Shaping a minibinder against a DUF2247 family protein

This site on a DUF2247 family protein from Gammaproteobacteria posed a problem of mixed chemistry. Leucines and alanines on its helices lay among acidic side chains and polar loops, so a 70-residue binder had to cover nonpolar surface without stranding polar groups.

Target sequence: MTPIEILRKLDLLCWSVIFFGFRKGWVSRKDLSGYALYLLNNGSNDEGVALIASAENLEDEELLSLISSQIETVDDALDIEKWRLANLIQISELNANEQMKVNRLQEVYANFGYPEDMASCSIYSQDKVDPLVAMMEVIAQLRVKLDRQINSSQGSQNVSEH

Starting binder: MSPEEAEKRRQELIKEGAEAIKKAEEAGISPRIKKVGERLFDPKKNSYSWPPEEIEVAVTALKLYLAANL

Predicted complex (target, then binder):
């Protein structure tokens, strides 16, 4: 699964997250068109959503303007954490050898600016923890932190979260 | 799907999109939808070379939007 598919599965996907990812090249125009079409099929009558469904055939400036007009609340720090979580989960789900997973983990560590909670994920860490074990702990911590957001948006891990 | 089938499908979708835009124009619905549709279904605007599956998403969305707003 791609990081955006993981975000959808976890019910963490919203227009703010999509806008952040699109500017980073993590969200394709096909992803945008598919999401917009899904919303229309589920009862949206929003003109902006209908226009975004044409994402593959729109100029970048027009597409970015349409996406940004869908956003009610922006929290870049929260959006970045959602994308980081999705990238780490993707690594954990890869059917690949440990060396490949560790290499991908170092790329995520660097690409997200060496976050402090990932210090033990580094191959240069002196705490002797397996980087992949440390990664799983970071995933668990991020899911707890973001669980408040899932509950607020009615994304759910269980019934008590409604 | 063969190249010939894809081109036939593409032409069908362009025709459907143009008809939907005409219905939107006649109903006075959303000048922005009309402007975008003219770019998508104008042969001089690269839309002619786009894969039929991309055109299909746009046409489907336009039809859903019109049904919700007519």
């Amino acid at each position: 699964m791609t990081p955006i598919e993981i975000l959808r599965k976890l019910d963490l996907l919203c227009w703010s997250v999509i806008f952040f990812g699109f500017r980073k090249g993590w969200v394709s125009r096909k992803d945008l068109s598919g999401y917009a079409l899904y919303l229309l099929n589920n009862g949206s009558n929003d003109e902006g959503v209908a226009l975004i469904a044409s994402a593959e055939n729109l100029e970048d400036e027009e597409l970015l303007s349409l996406i940004s007009s869908q956003i009610e609340t922006v929290d870049d720090a929260l959006d970045i954490e959602k994308w980081r979580l999705a990238n780490l989960i993707q690594i954990s789900e890869l059917n690949a050898n440990e060396q490949m997973k560790v290499n991908r983990l170092q790329e995520v560590y660097a690409n997200f600016g060496y976050p402090e909670d990932m210090a033990s994920c580094s191959i240069y860490s002196q705490d002797k923890v397996d980087p992949l074990v440390a990664m799983m702990e970071v995933i668990a911590q991020l899911r707890v932190k973001l669980d408040r957001q899932i509950n607020s948006s009615q994304g759910s891990q269980n019934v008590s979260e409604h | 799907m063969s190249p010939e089938e894809a081109e036939k499908r593409r032409q069908e979708l362009i025709k459907e999109g143009a008809e939907a835009i005409k219905k939107a124009e006649e109903a006075g619905i959303s000048p922005r939808i009309k402007k975008v549709g003219e770019r998508l279904f104008d042969p001089k605007k690269n839309s002619y070379s786009w894969p039929p599956e991309e055109i299909e998403v746009a046409v489907t969305a336009l039809k859903l939007y019109l049904a919700a707003n007519l």

All structures and effects described here were computed, not measured. Each design was made from, and compared with, the best so far, called the reference. Replacements always refer to binder positions.

1. K15Q replaced a first-helix lysine that had no steady target contact. The variant was predicted to bind about as avidly as the reference, the starting binder. Gln15 was equally uninvolved, and the replacement was not kept.

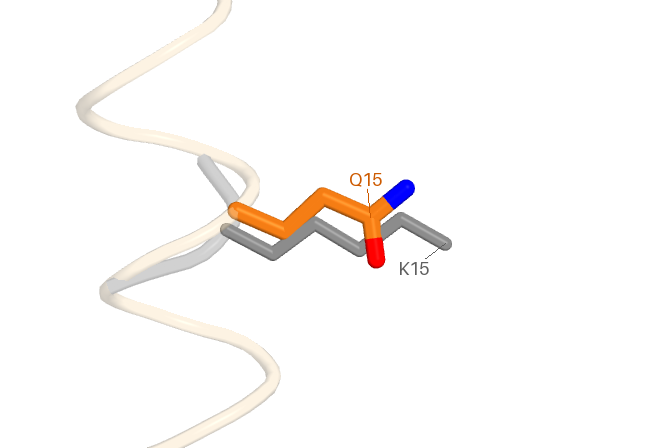
Close-up of K15Q, with the old side chain gray and the new one orange; target residues, blue in these views, are too distant to appear. Each close-up shows one of several predicted models, with close polar atoms joined by dashes; only those that persist from model to model count as bonds in the text.

2. N46T and Y65F came together. Loop residue Asn46 had no steady contact, while Tyr65, in the third helix, lay against target Asn45, Asp46, Glu47 and Ala50. The pair was predicted to associate far more readily and became the reference. Thr46 stayed clear of the target, and Phe65 kept the same neighbors. The second helix resettled: binder Val36, Arg39 and Leu40 gained packing against target Glu47, Leu51 and Ala50, respectively, while binder Ser30 lost its hydrogen bond to Glu47. Shedding a hydroxyl that was costly to bury may have helped, but neither replacement was isolated.

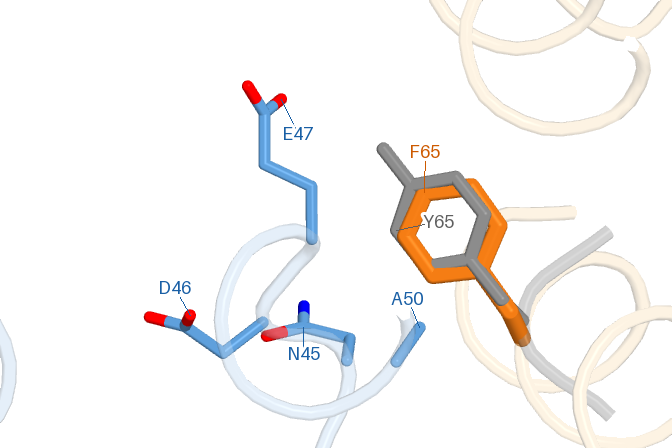
Y65F beside target Asn45, Asp46, Glu47 and Ala50.

3. A68N changed a third-helix alanine that touched target Asn45. The modelled binder held on more tightly and became the reference, now carrying N46T, Y65F and A68N. Asn68 hydrogen-bonded to the backbone of target Leu40 and Ser44 and nestled against Gly43, Ser44 and Asn45. Its short amide probably satisfied exposed backbone groups that a methyl could not.

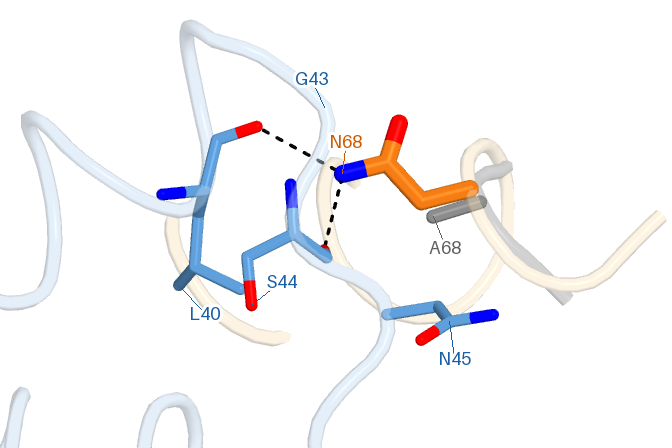
A68N with target Leu40, Gly43, Ser44 and Asn45.

4. R39Q removed a second-helix arginine that rested on target Leu51 and formed a salt bridge with Glu62. The mutant was expected to bind less avidly and was dropped. Gln39 only grazed Leu51 and lost the bridge, suggesting that arginine's reach and charge both mattered.

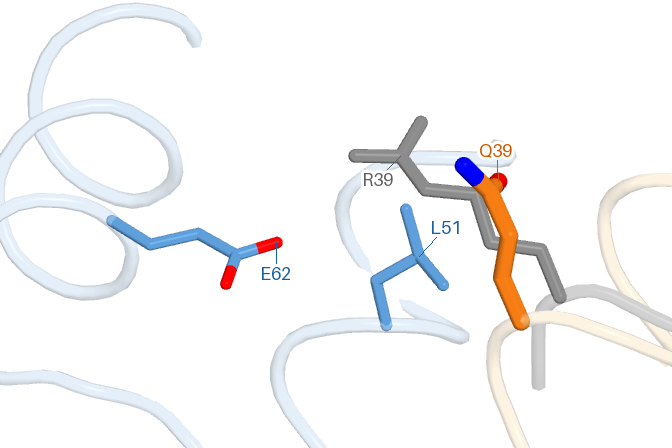
R39Q with target Leu51 and Glu62.

5. F65H and N68K altered the ring covering target Asn45 to Glu47 and Ala50, and the amide bonded to the target backbone. The computed interface became much weaker. His65 hydrogen-bonded to the backbone of target Asn45 but left Asp46. Lys68 kept the backbone bonds yet packed only against Asn45, and the second-helix contacts gained in design 2 disappeared. Hydrogen bonds apparently did not offset poorer packing, though either replacement could have been responsible.

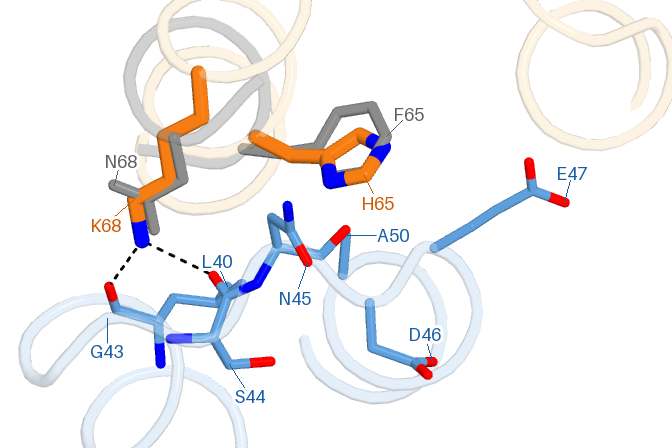
F65H and N68K with target Leu40, Gly43 to Glu47, and Ala50.

6. P43F changed a loop proline without steady contacts, and A61G a third-helix alanine that lightly touched target Leu37, Leu40, Ala50 and Ala53. Predicted binding trailed that of the reference. Phe43 found no partner, and Gly61 brushed only the two leucines. Losing the methyl or the proline's rigidity could have loosened the fit.

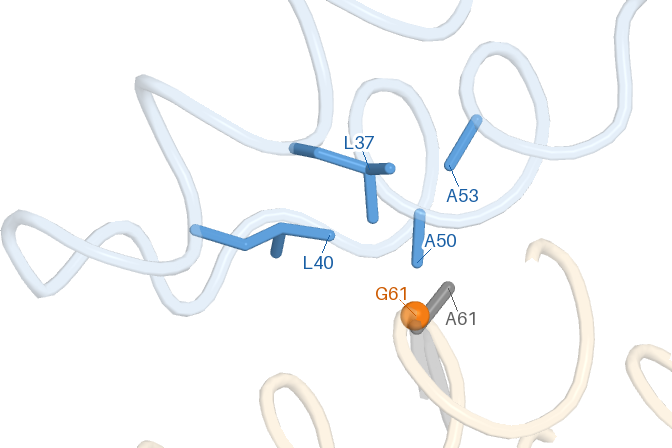
A61G with target Leu37, Leu40, Ala50 and Ala53.

7. P43F, again at the noncontacting proline, was paired with L64K, at a third-helix leucine seated on target Leu40 and Asn41. This binder was expected to bind less avidly than the reference. Phe43 remained unengaged, and Lys64 scarcely reached either neighbor. A charged chain plausibly suited this partly nonpolar patch poorly, although P43F may have contributed.

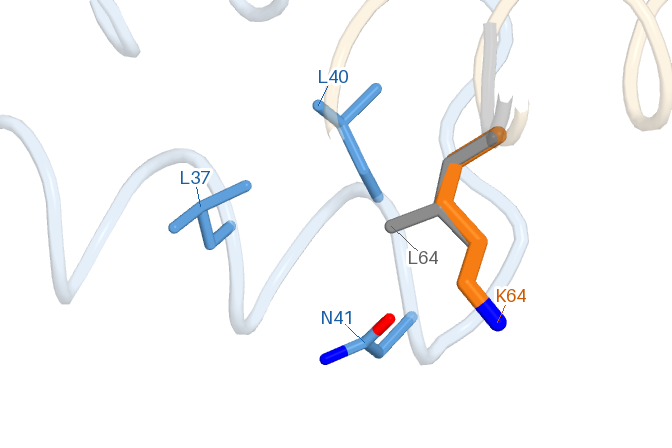
L64K with target Leu37, Leu40 and Asn41.

8. W50Y replaced a loop tryptophan that touched and hydrogen-bonded to target Asn57, while N68R replaced the backbone-binding amide. The variant was predicted to associate far less readily. Tyr50 kept the packing without the hydrogen bond. Arg68 retained the backbone bonds but no longer packed against target Ser44, and the second-helix gains were lost. Arginine may have been too long, but its effect was not separable from that of W50Y.

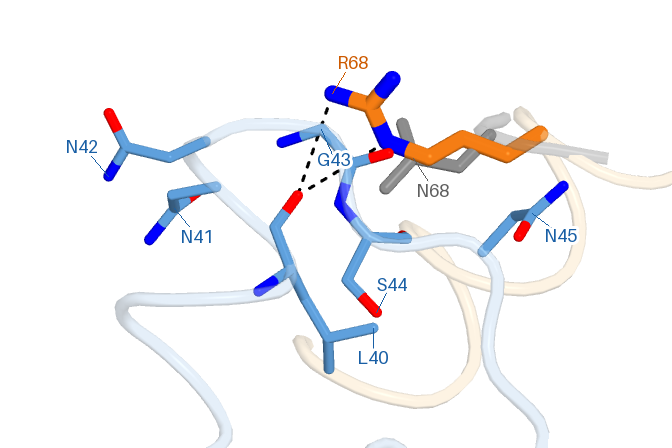
N68R with target Leu40 through Asn45.

9. E54K reversed the charge of a third-helix glutamate that lay near target Glu56, a like charge, and hydrogen-bonded to Asn57. N68D accompanied it, at the amide bonded to target Leu40 and Ser44. The modelled binder held on far more loosely, and no reliable bound arrangement emerged, so contacts could not explain the result. Aspartate's inability to donate hydrogen bonds was one possible cause.

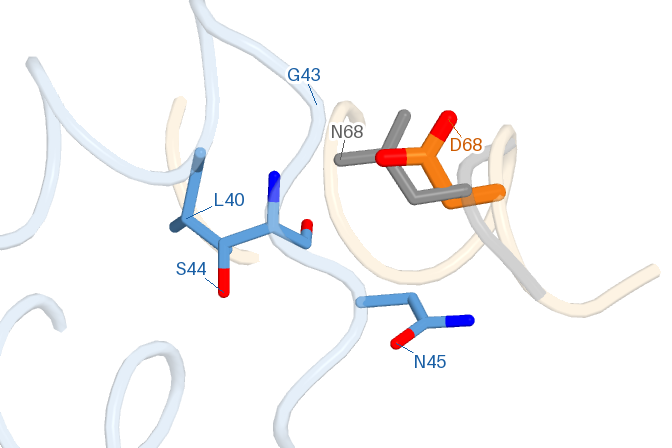
N68D with target Leu40, Gly43, Ser44 and Asn45.

10. S49D changed a loop serine with no lasting target contact. The mutant was expected to bind much as the reference did and was not kept. Asp49 also made no contact, which probably made its charge easy to tolerate.

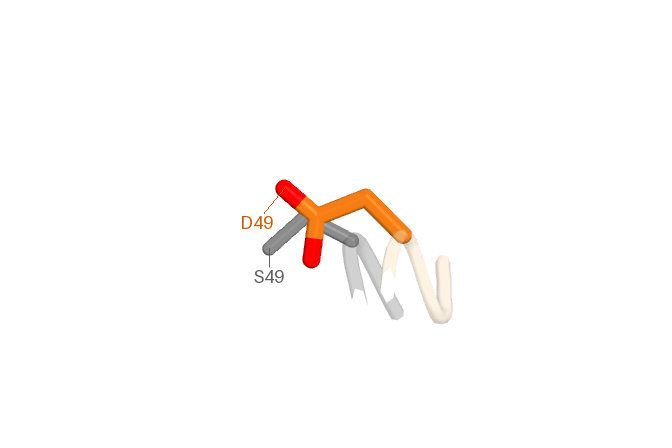
S49D, with no target residue near enough to draw.

11. A61G, now alone, removed the methyl that skimmed target Leu37, Leu40, Ala50 and Ala53. The computed interface became weaker. Gly61 still lay near all four, but the second helix lost its three contacts from design 2. Alanine probably filled a small space or steadied its helix, and this replacement could have accounted for design 6.

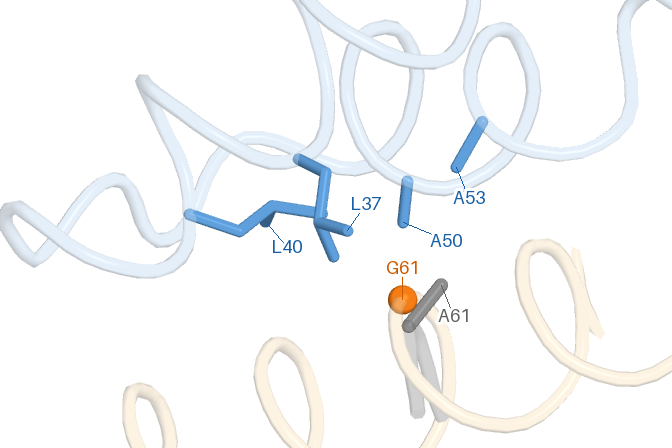
A61G among target Leu37, Leu40, Ala50 and Ala53.

12. V57E replaced a third-helix valine in light contact with target Leu37 and Ala53. Predicted binding fell short of the reference. Glu57 grazed target Lys30, Ser33 and Leu37 without forming a salt bridge, and binder Glu54 lost its bond to target Asn57. The new charge seemingly gained nothing to repay the loss of a nonpolar group.

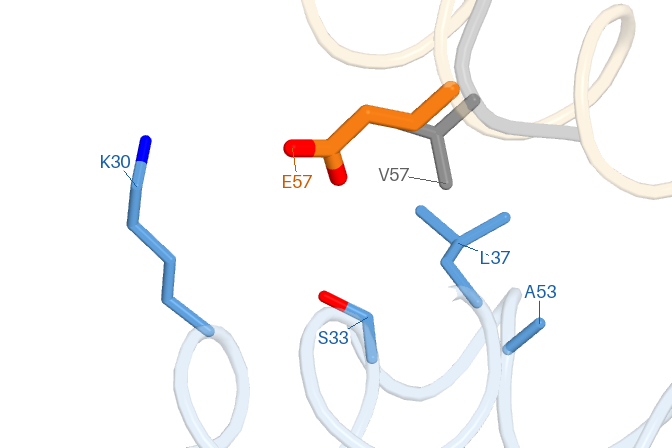
V57E with target Lys30, Ser33, Leu37 and Ala53.

13. R32H changed a second-helix arginine salt-bridged to target Glu47, and N69Q a third-helix asparagine that packed against target Asn45 and bonded to its backbone. This binder was expected to bind less avidly. His32 offered a hydrogen bond in place of the bridge, while Gln69 kept its bond but lost the packing. Either loss might have mattered.

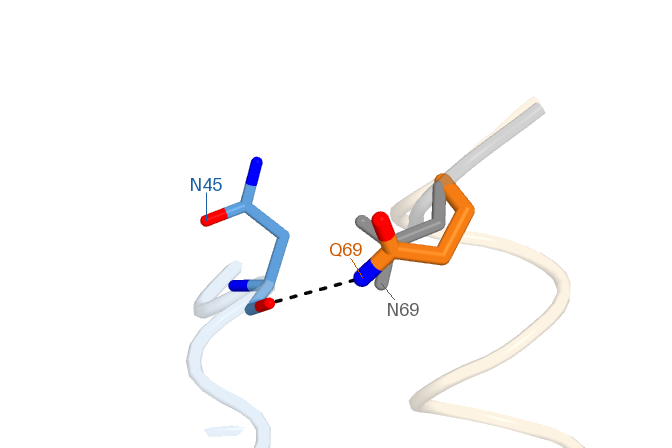
N69Q beside target Asn45.

14. F65Y and N68A restored the starting residues at the ring over target Asn45 to Glu47 and Ala50 and at the backbone-binding amide. The variant was predicted to associate far less readily than the reference. Tyr65 kept the ring's neighbors, Ala68 touched only target Asn45, and the second-helix gains vanished. Thr46 was still present, so it apparently could not sustain those gains alone.

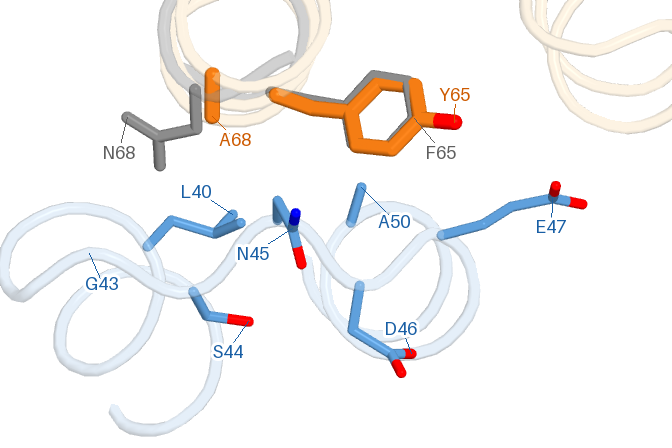
F65Y and N68A with target Leu40, Gly43 to Glu47, and Ala50.

15. W50Y, at the tryptophan bonded to target Asn57, was combined with N68Q, at the amide bonded to target Leu40 and Ser44. The modelled binder held on much more loosely. Both new residues kept their packing but lost their hydrogen bonds, and the second-helix gains again disappeared. Glutamine's extra methylene probably misplaced the amide, although W50Y may have shared the cost.

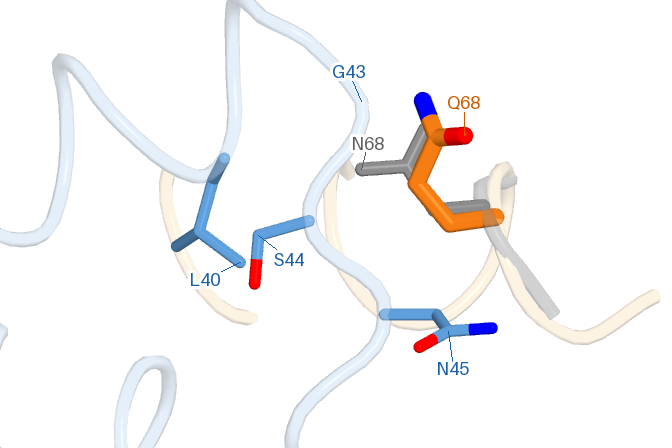
N68Q with target Leu40, Gly43, Ser44 and Asn45.

16. V36F enlarged a second-helix valine resting on target Glu47, and W50N shrank the tryptophan on target Asn57. The mutant was expected to bind less avidly. Phe36 reached target Leu51, Ser54 and Leu58, but binder Arg39 and Leu40 lost their packing. Asn50 kept only the hydrogen bond. The new ring may have displaced its neighbors, or the tryptophan's surface may have been missed.

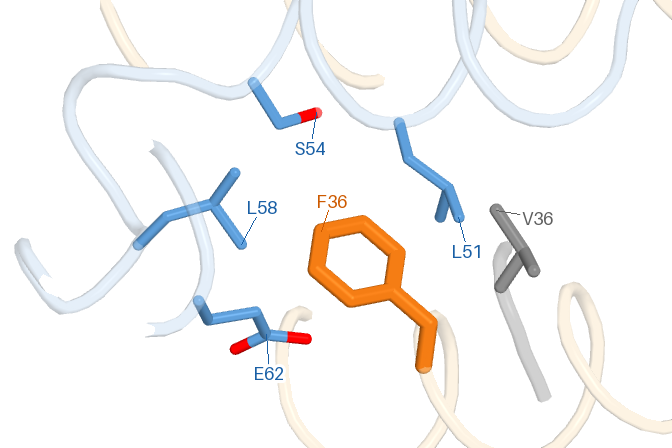
V36F with target Leu51, Ser54, Leu58 and Glu62, the old binder overlaid on the new pose.

17. N68H alone replaced the amide bonded to the backbone of target Leu40 and Ser44. The computed interface became much weaker. His68 touched target Gly43 and Asn45 but formed neither bond, and the second-helix gains were lost. Since lysine and arginine had kept those bonds in designs that also fared poorly, asparagine's advantage probably combined hydrogen bonding with compact fit.

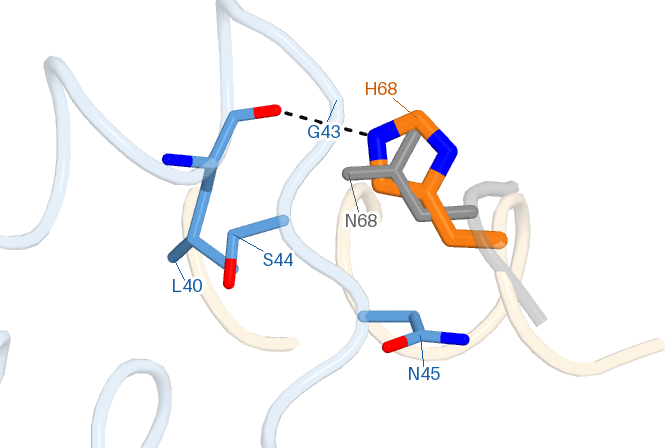
N68H with target Leu40, Gly43, Ser44 and Asn45.

Design 3, carrying N46T, Y65F and A68N, was the best overall. It had a confidently modelled interface and was predicted to bind far more strongly than the starting binder.

Final binder: MSPEEAEKRRQELIKEGAEAIKKAEEAGISPRIKKVGERLFDPKKTSYSWPPEEIEVAVTALKLFLANNL

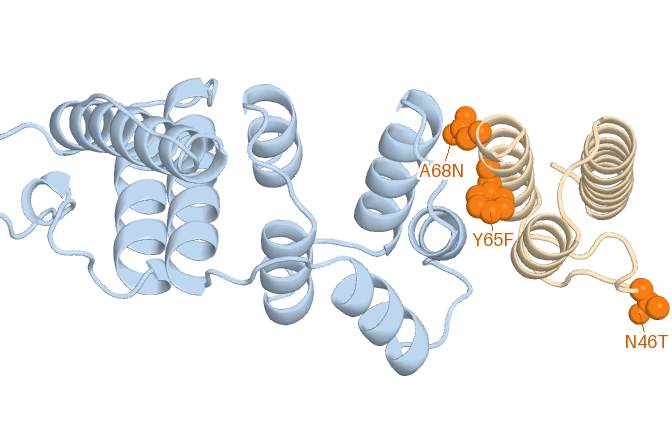
The final complex, with the target pale blue, the binder pale orange and side chains that differ from the start as orange spheres.

The predictions favored a close fit around the target loop from Gly43 to Asp46. The clearest preference was for asparagine at binder position 68, whose short, neutral amide met the target backbone. Phenylalanine at 65 and asparagine at 69 flanked it, though neither was tested alone. Binder Arg39 supplied a long cation for target Glu62, and Arg32 did likewise for Glu47. Nonpolar binder residues Val36, Leu40, Val57, Ala61 and Leu64 lined the target helices, while Trp50 both covered and hydrogen-bonded to target Asn57.

The predictions argued against other side chains tried at binder position 68, glutamine at 39, glycine at 61, and charge at 57 or, less certainly, 64. The noncontacting positions 15 and 49 tolerated their replacements but offered no gain.